# Nanobody design against a DUF952 domain-containing protein

Target sequence: MIFHITRMEEWEKATQEGMYTSQHLEKEGFIHCADPHQIIKVANSLFQNQTGLAILAIDPTQVSAEIKYEDLYNVGEDFPHIYGPLNIEAVICVSTFGPENDGTFRLPTRMKELLRD

Starting nanobody, numbered sequentially along the chain like the target: QVQLQESGGGLVQAGGSLTLSCAVSGLTYYLGAMGWFRQAPGKEREFVAAITIAHDRTYYTDSVKGRFTISRDNAKNTVFLQMNSLKPEDTAVYYCAAKKAEPPGDYDDEDAYDYWGQGTQVTVSS

The two are predicted to dock like this:
């Protein structure tokens, strides 16, 4: 299971259109994702204090586009990147994703429960 | 703390060349792009060039296209600006800047850049 953070309105648009393409795909040619142990570090580094976010839990075996593990940003670890539009069927859980009072993030309980299995 | 340090500025005659470099240190973030901006005396700071970290896509303002080349070290958060065929109009303080990976885009917009260097002077004499 891999995760992606986006704006809630971008996810809502995707559900209406049948596919998630986002600004990331348009601007950079891929959708940046993270493994479970990476996602909160990503959130705190890139999204601190931001509201209006959603977190997507994605089954990588159901993603139609190619997934590559790469260290594109030179942080010392490989991250999953989806090189194409994300088919909605691959998204198995969506949650609102808001910062705690200190501006940092915690993984939603629904997502933690999915990882226990 | 992210810190940017420019080097390579100086005095050069028109038609000459300079290479600027910028090293990023203290980084624990995902940077999405690095860029160069410049500010001539009495003018607003303007975009010069940018390069994306993920796939090395490059962007240039029209006045430097074909003369300047932005590049970076394959394994490092270090960016270079090769400036050829320099003109007196290129005289400015050159600033290195770095942009977080989120949101993507706006690589020519100084307001989109999160971290800035102190600047290095480039002076082109006629």

All structures and effects on binding described here are a model's best guesses, computed rather than measured.

## CDR1 and CDR2 near the target's Y73

The first candidate carried L31Y in the binder's CDR1, and its predicted engagement of the target waned. L31 had only grazed the target's Y73. With tyrosine in its place, the model could not settle on a binding arrangement. A bulky ring may be hard to accommodate here, but the leucine's marginal contact did little to explain the result, and the starting design was kept.

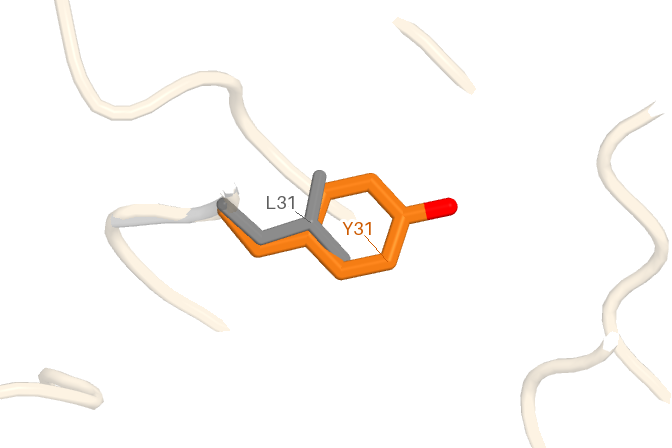
The binder's L31Y mutation, with no target residue near enough to be drawn; in the close-ups, the old side chain is gray, the new one orange and target residues blue. These views use one predicted model apiece and draw its polar contacts as dashes; the text follows the consensus of the predictions, so the two can differ.

The next candidate had I53T in CDR2, and its predicted affinity exceeded that of the starting design. Both isoleucine and threonine rested against the target's Y73, so the contacts alone did not account for the gain. Threonine keeps the branch next to the backbone but is smaller and more polar, which may suit a spot beside a tyrosine on a target loop. I53T was carried forward, and this candidate became the best design so far.

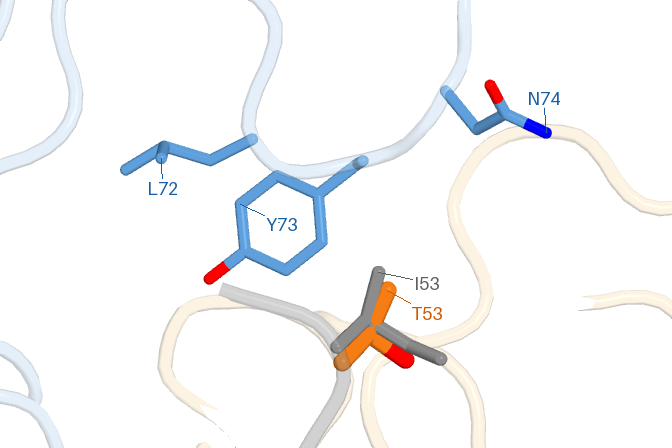
The binder's I53T mutation beside the target's L72, Y73 and N74.

## CDR3 and the target's helices

When A101L was introduced in CDR3, the modelled complex was weaker. A101 had touched the target's L46 and Y73, and its backbone had formed a hydrogen bond to the target's H24. Leucine retained L46 and Y73 and reached the target's H24 and H32, but the hydrogen bond disappeared. Although it touched more of the target, the larger side chain may have crowded the histidines and nudged the loop out of position. Alanine was kept.

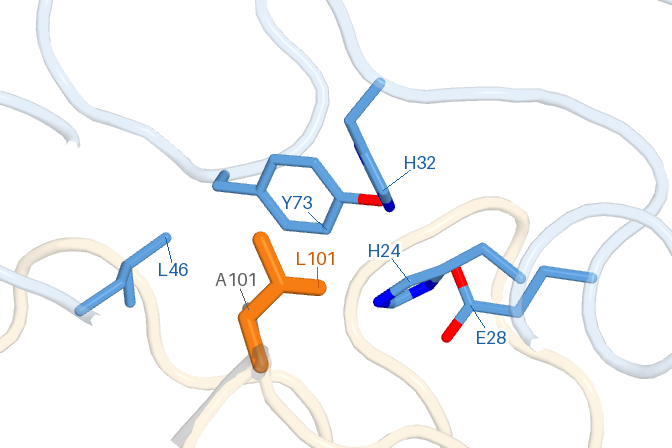
The binder's A101L mutation among the target's H24, E28, H32, L46 and Y73.

A candidate combining A101Y and Y107R, both in CDR3, was predicted to perform far worse against the target than the best design so far. No reliable complex emerged. Tyrosine put still more bulk at position 101, while arginine replaced a tyrosine that had been hydrogen-bonded to the target's E28. Arginine can pair with glutamate in principle, but only if its long side chain is suitably placed. The loss could not be assigned to either mutation alone, and both were dropped.

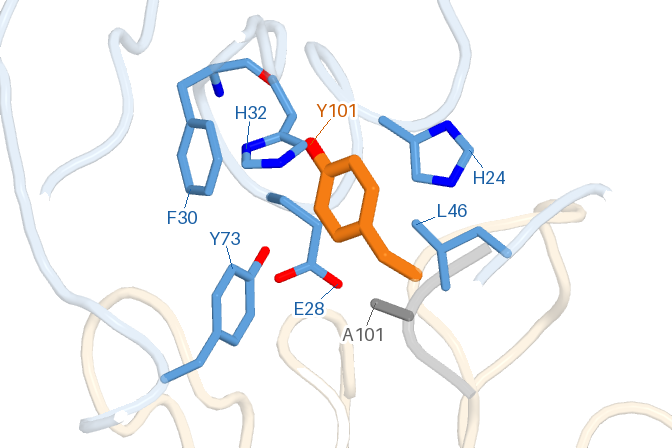
The binder's A101Y mutation, with the target's H24, E28, F30, H32, L46 and Y73.

With L31I in CDR1 and E102L in CDR3 swapped in together, the nanobody ended up a stronger binder in the prediction. I31 skimmed the target's Y73, much as leucine had. E102 had formed a hydrogen bond to the target's H24 while lying against its L46 and F47; leucine gave up the bond and kept the hydrophobic neighbours. Elsewhere, the binder's Y30 picked up the target's Y73, and the binder's A101 lost touch with L46.

A nonpolar side chain plausibly suits the L46 and F47 patch better than a carboxylate, which is costly to strip of water. Neither mutation was tried alone, however, so the credit belonged to the pair. Both joined I53T in the best design so far.

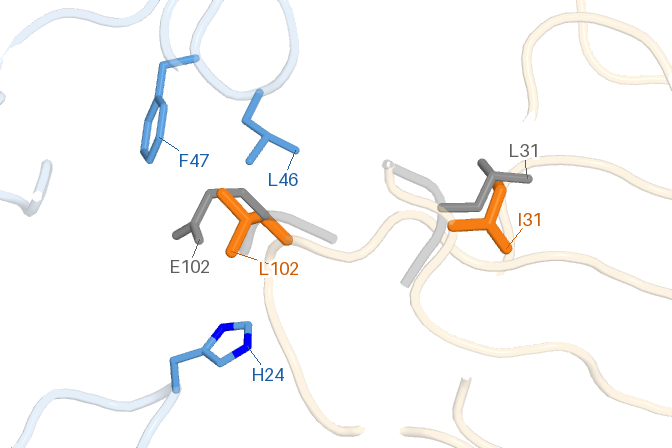
The binder's E102L and L31I mutations, with the target's H24, L46 and F47.

Following P104G in CDR3, predicted binding to the target was sharply reduced. The proline ring had sat against H24 and K27 on a target helix, whereas glycine made only a glancing contact with the target's Q23. A new salt bridge between the binder's D106 and K27 did not make up the difference. Proline offers a small nonpolar surface and restricts the backbone, so glycine probably cost both packing and loop rigidity. P104 stayed.

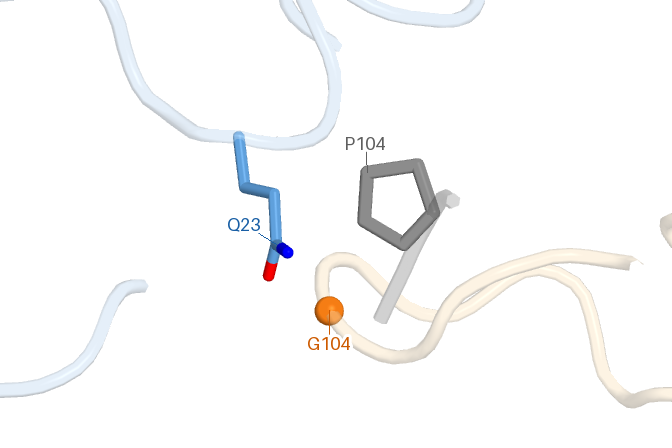
The binder's P104G mutation near the target's Q23, with the old binder laid onto the new pose.

A101L was then tried on the design containing I31 and L102, and the candidate's predicted engagement of the target declined. In this setting A101 touched only the target's Y73. Leucine again extended to the target's H24 and H32, while the binder's Y30 lost its contact with Y73. This time there had been no hydrogen bond at position 101 to lose, which made crowding the likelier explanation for both leucine results. The mutation was discarded.

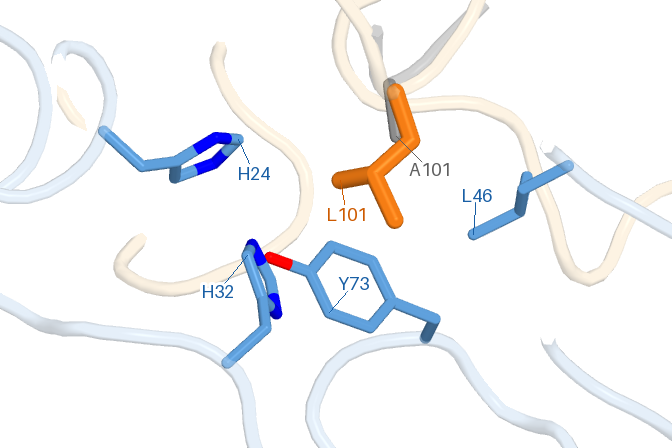
The binder's A101L mutation beside the target's H24, H32, L46 and Y73.

## CDR2 and CDR3 around the target's K27, F30 and Y83

The predicted affinity conferred by H55L in CDR2 trailed far behind that of the best design so far. H55 had nestled against the target's F30, L72 and Y83 and formed a hydrogen bond to Y83. With leucine, the model found no dependable placement for the binder. Leucine can supply hydrophobic surface, but it has neither a flat ring nor a hydrogen-bonding nitrogen, and this aromatic patch may call for both. Histidine was retained.

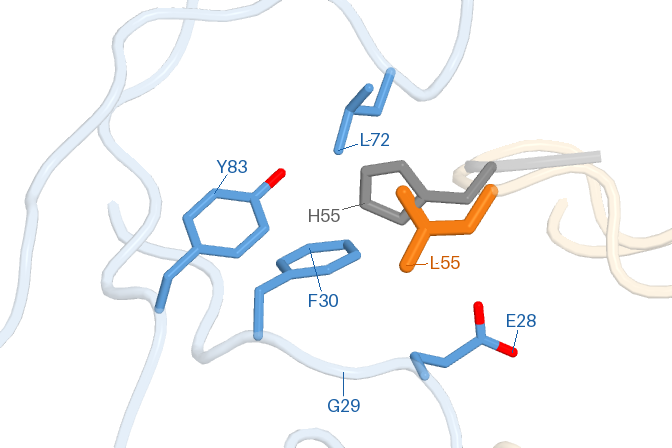
The binder's H55L mutation, with the target's E28, G29, F30, L72 and Y83.

When G105D was introduced in CDR3, the computed complex was much weaker. Glycine had only brushed the target's K27, and the aspartate variant formed a backbone hydrogen bond to it. Other contacts appeared as well: the binder's T52 met the target's E28, its A54 met Y73, and its L102 met H24. Meanwhile, the binder's P104 came away from K27.

These mostly added contacts did not explain so large a loss. One possibility is that the loop relies on a backbone shape that glycine adopts easily and aspartate does not. G105 was left in place.

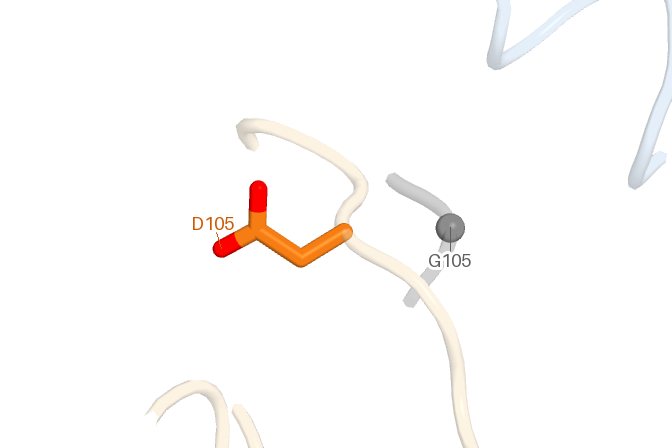
The binder's G105D mutation, with the old binder laid onto the new pose and no target residue close enough to be drawn.

A candidate with Y29F in CDR1 and A54Y in CDR2 performed far worse in the model than the best design so far. F29 touched the target's V75 just as tyrosine had. Y54 kept alanine's contacts with the target's F30 and L72 and extended to its E28.

The surrounding interface rearranged. The binder's T53 left the target's Y73 and formed a hydrogen bond to the backbone of L72, its R57 made a salt bridge with E28, and its Y30 reached F79. This suggested that the large ring at position 54 had displaced CDR2, although the candidate could not separate that effect from Y29F. Neither mutation was kept.

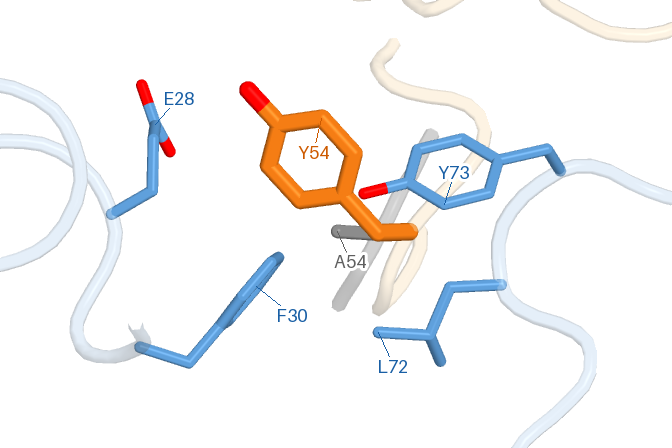
The binder's A54Y mutation among the target's E28, F30, L72 and Y73.

With A54Y and H55Y swapped into CDR2 together, the nanobody was expected to be a much weaker binder. The original alanine and histidine had both lain against the target's F30 and L72, and the histidine had also engaged Y83 through packing and a hydrogen bond. The double mutant yielded no trustworthy complex. Adjacent tyrosines may simply have been too large for this surface, and a tyrosine hydroxyl would not sit where the histidine nitrogen had. Their separate effects were unresolved, and the pair was set aside.

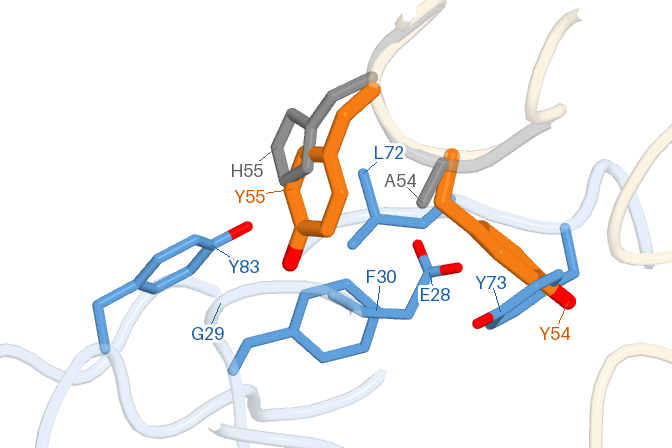
The binder's H55Y and A54Y mutations near the target's E28, F30, L72, Y73 and Y83, with the variant laid onto the earlier design's pose.

Following T53L in CDR2, modelled binding to the target was greatly reduced. Threonine had leaned on the target's Y73, but the leucine variant could not be positioned with any certainty. Isoleucine, which is the same size as leucine, had made that contact in the starting design, so size alone was an unlikely cause. Threonine and isoleucine both branch at the first side-chain carbon, while leucine branches farther out. The site therefore seemed to prefer early branching, ideally on a small residue, and T53 remained.

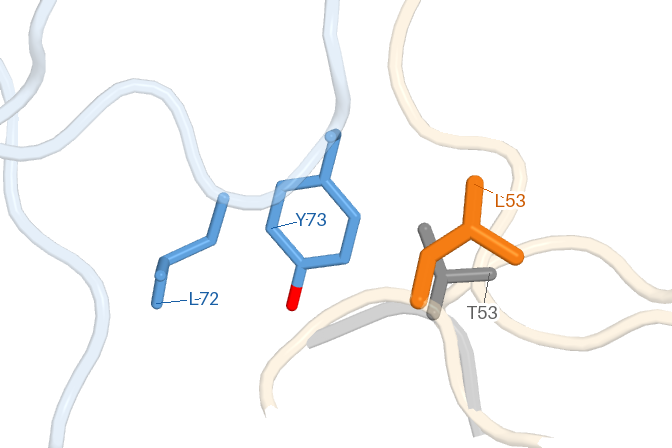
The binder's T53L mutation beside the target's L72 and Y73.

## CDR1, CDR2 and the surface around the target's L46 and Y73

The next candidate paired Y30D in CDR1 with Y107R in CDR3, and its predicted engagement of the target fell steeply. The binder's Y30 had covered the target's S45, L46, Y73 and V75, and its Y107 had been hydrogen-bonded to the target's E28. The model gave no credible arrangement for the variant. A short, charged aspartate is a poor chemical match for that largely hydrophobic surface, but Y107R had also appeared in an earlier losing pair and could have contributed. Both tyrosines were kept.

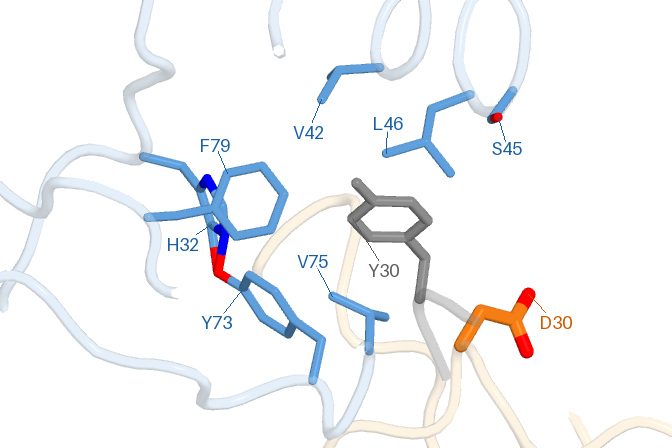
The binder's Y30D mutation, with the target's H32, V42, S45, L46, Y73, V75 and F79.

The predicted affinity conferred by Y30W in CDR1 surpassed that of the best design so far. Tryptophan kept the tyrosine's contacts with the target's L46, Y73 and V75, gave up S45, and reached H32, V42 and F79. Its backbone also formed a hydrogen bond with the backbone of Y73, and the binder's A54 came into contact with that same target residue. The broader indole ring appeared to fill the hydrophobic space between the target's helix and loop more completely. Y30W was carried forward into the best design so far.

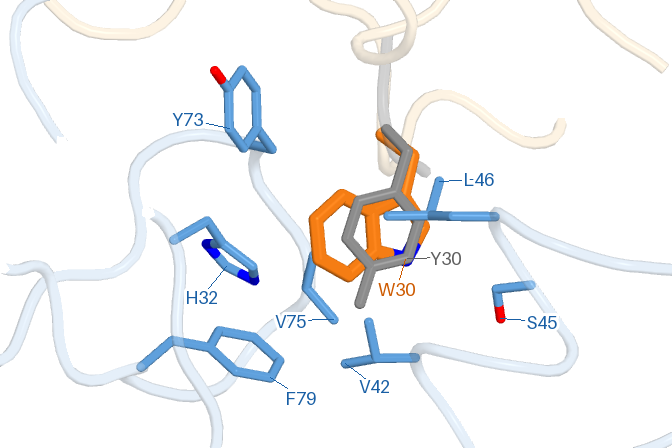
The binder's Y30W mutation, with the target's H32, V42, S45, L46, Y73, V75 and F79.

When A54Y was introduced alone into CDR2 of that design, the predicted complex was far weaker. A54 had fitted against the target's F30, L72 and Y73, and with tyrosine the model no longer arrived at a convincing interface. Here the mutation was isolated, and it was sufficient for a large loss. That agreed with both earlier pairs containing it and suggested a space with room for a methyl group but not a ring. Alanine stayed.

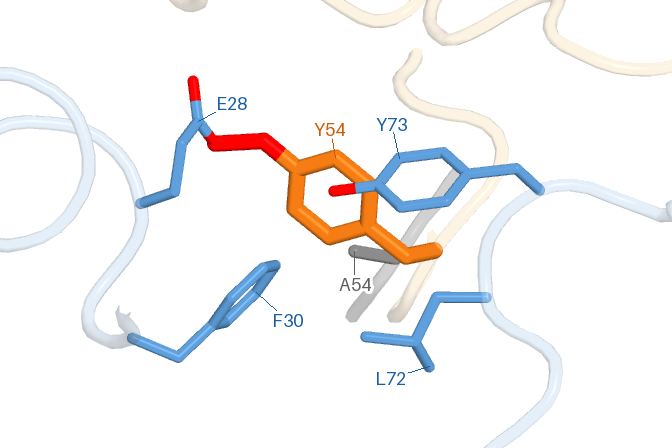
The binder's A54Y mutation beside the target's E28, F30, L72 and Y73.

A candidate with W30V in CDR1 was computed to perform far worse against the target than the best design so far. Valine still touched the target's L46 and Y73, but it lost H32, V42, V75 and F79, along with the backbone hydrogen bond to Y73. The binder's Y29 also slipped off V75, while its H55 gained a contact with the target's L72. Hydrophobicity alone was apparently insufficient, since a small side chain could not span the site. W30 was retained.

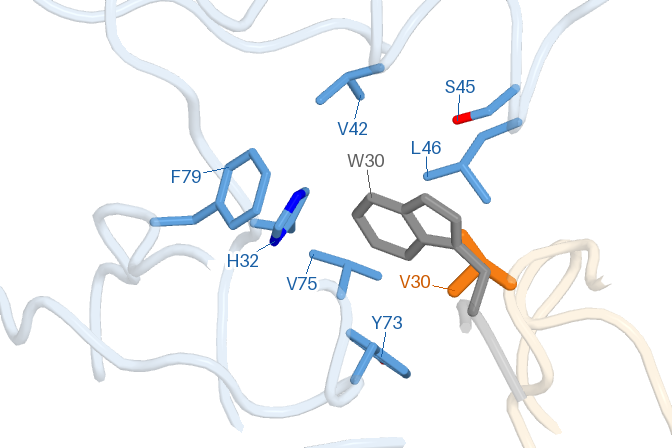
The binder's W30V mutation, with the target's H32, V42, S45, L46, Y73, V75 and F79.

## The resulting design

The best design overall carried Y30W, L31I, I53T and E102L. It was predicted to bind far better than the starting nanobody, although confidence in its modelled interface was only moderate.

Final sequence: QVQLQESGGGLVQAGGSLTLSCAVSGLTYWIGAMGWFRQAPGKEREFVAAITTAHDRTYYTDSVKGRFTISRDNAKNTVFLQMNSLKPEDTAVYYCAAKKALPPGDYDDEDAYDYWGQGTQVTVSS

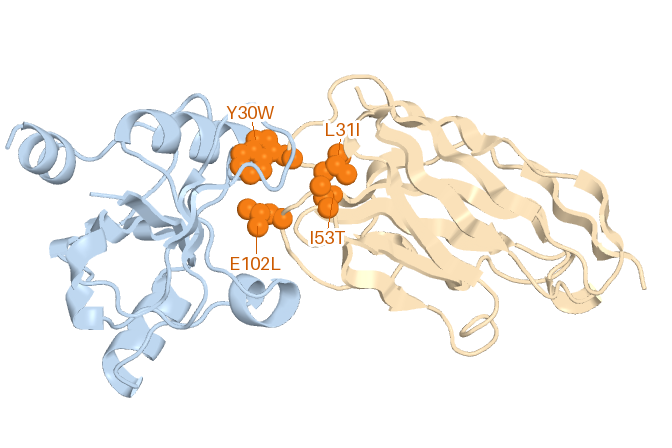
The whole final complex, with the target in pale blue, the binder in pale orange and the side chains that differ from the start as orange spheres.

## What the target wants from a binder

In CDR1, the predictions favored a large aromatic residue at position 30. Tryptophan did best, spanning the target's H32, V42, L46, Y73, V75 and F79, with the binder's Y29 alongside on V75. Position 31 accepted leucine or isoleucine, while tyrosine fared worse.

In CDR2, they favored compact side chains: a small, early-branching threonine at 53 against the target's Y73, and alanine at 54 against F30, L72 and Y73. Histidine at 55 supplied both a ring for the target's F30 and Y83 and a hydrogen bond to Y83. The binder's R57, never varied, bonded to the backbone of the target's K27.

In CDR3, they favored alanine at 101, proline at 104 against the target's Q23, H24 and K27, and glycine at 105. Leucine at 102 suited the target's L46 and F47, though its benefit was seen only together with L31I. The binder's Y107 kept its hydrogen bond to the target's E28, and arginine there was tested only in pairs, both of which lost.

The predictions argued against extra bulk at binder positions 54 and 101, leucine at 53 or 55, a small residue at 30, and disturbing the proline and glycine at 104 and 105. Added contacts often accompanied weaker predicted binding, and position 30 was the one place where enlarging a side chain clearly helped in the model.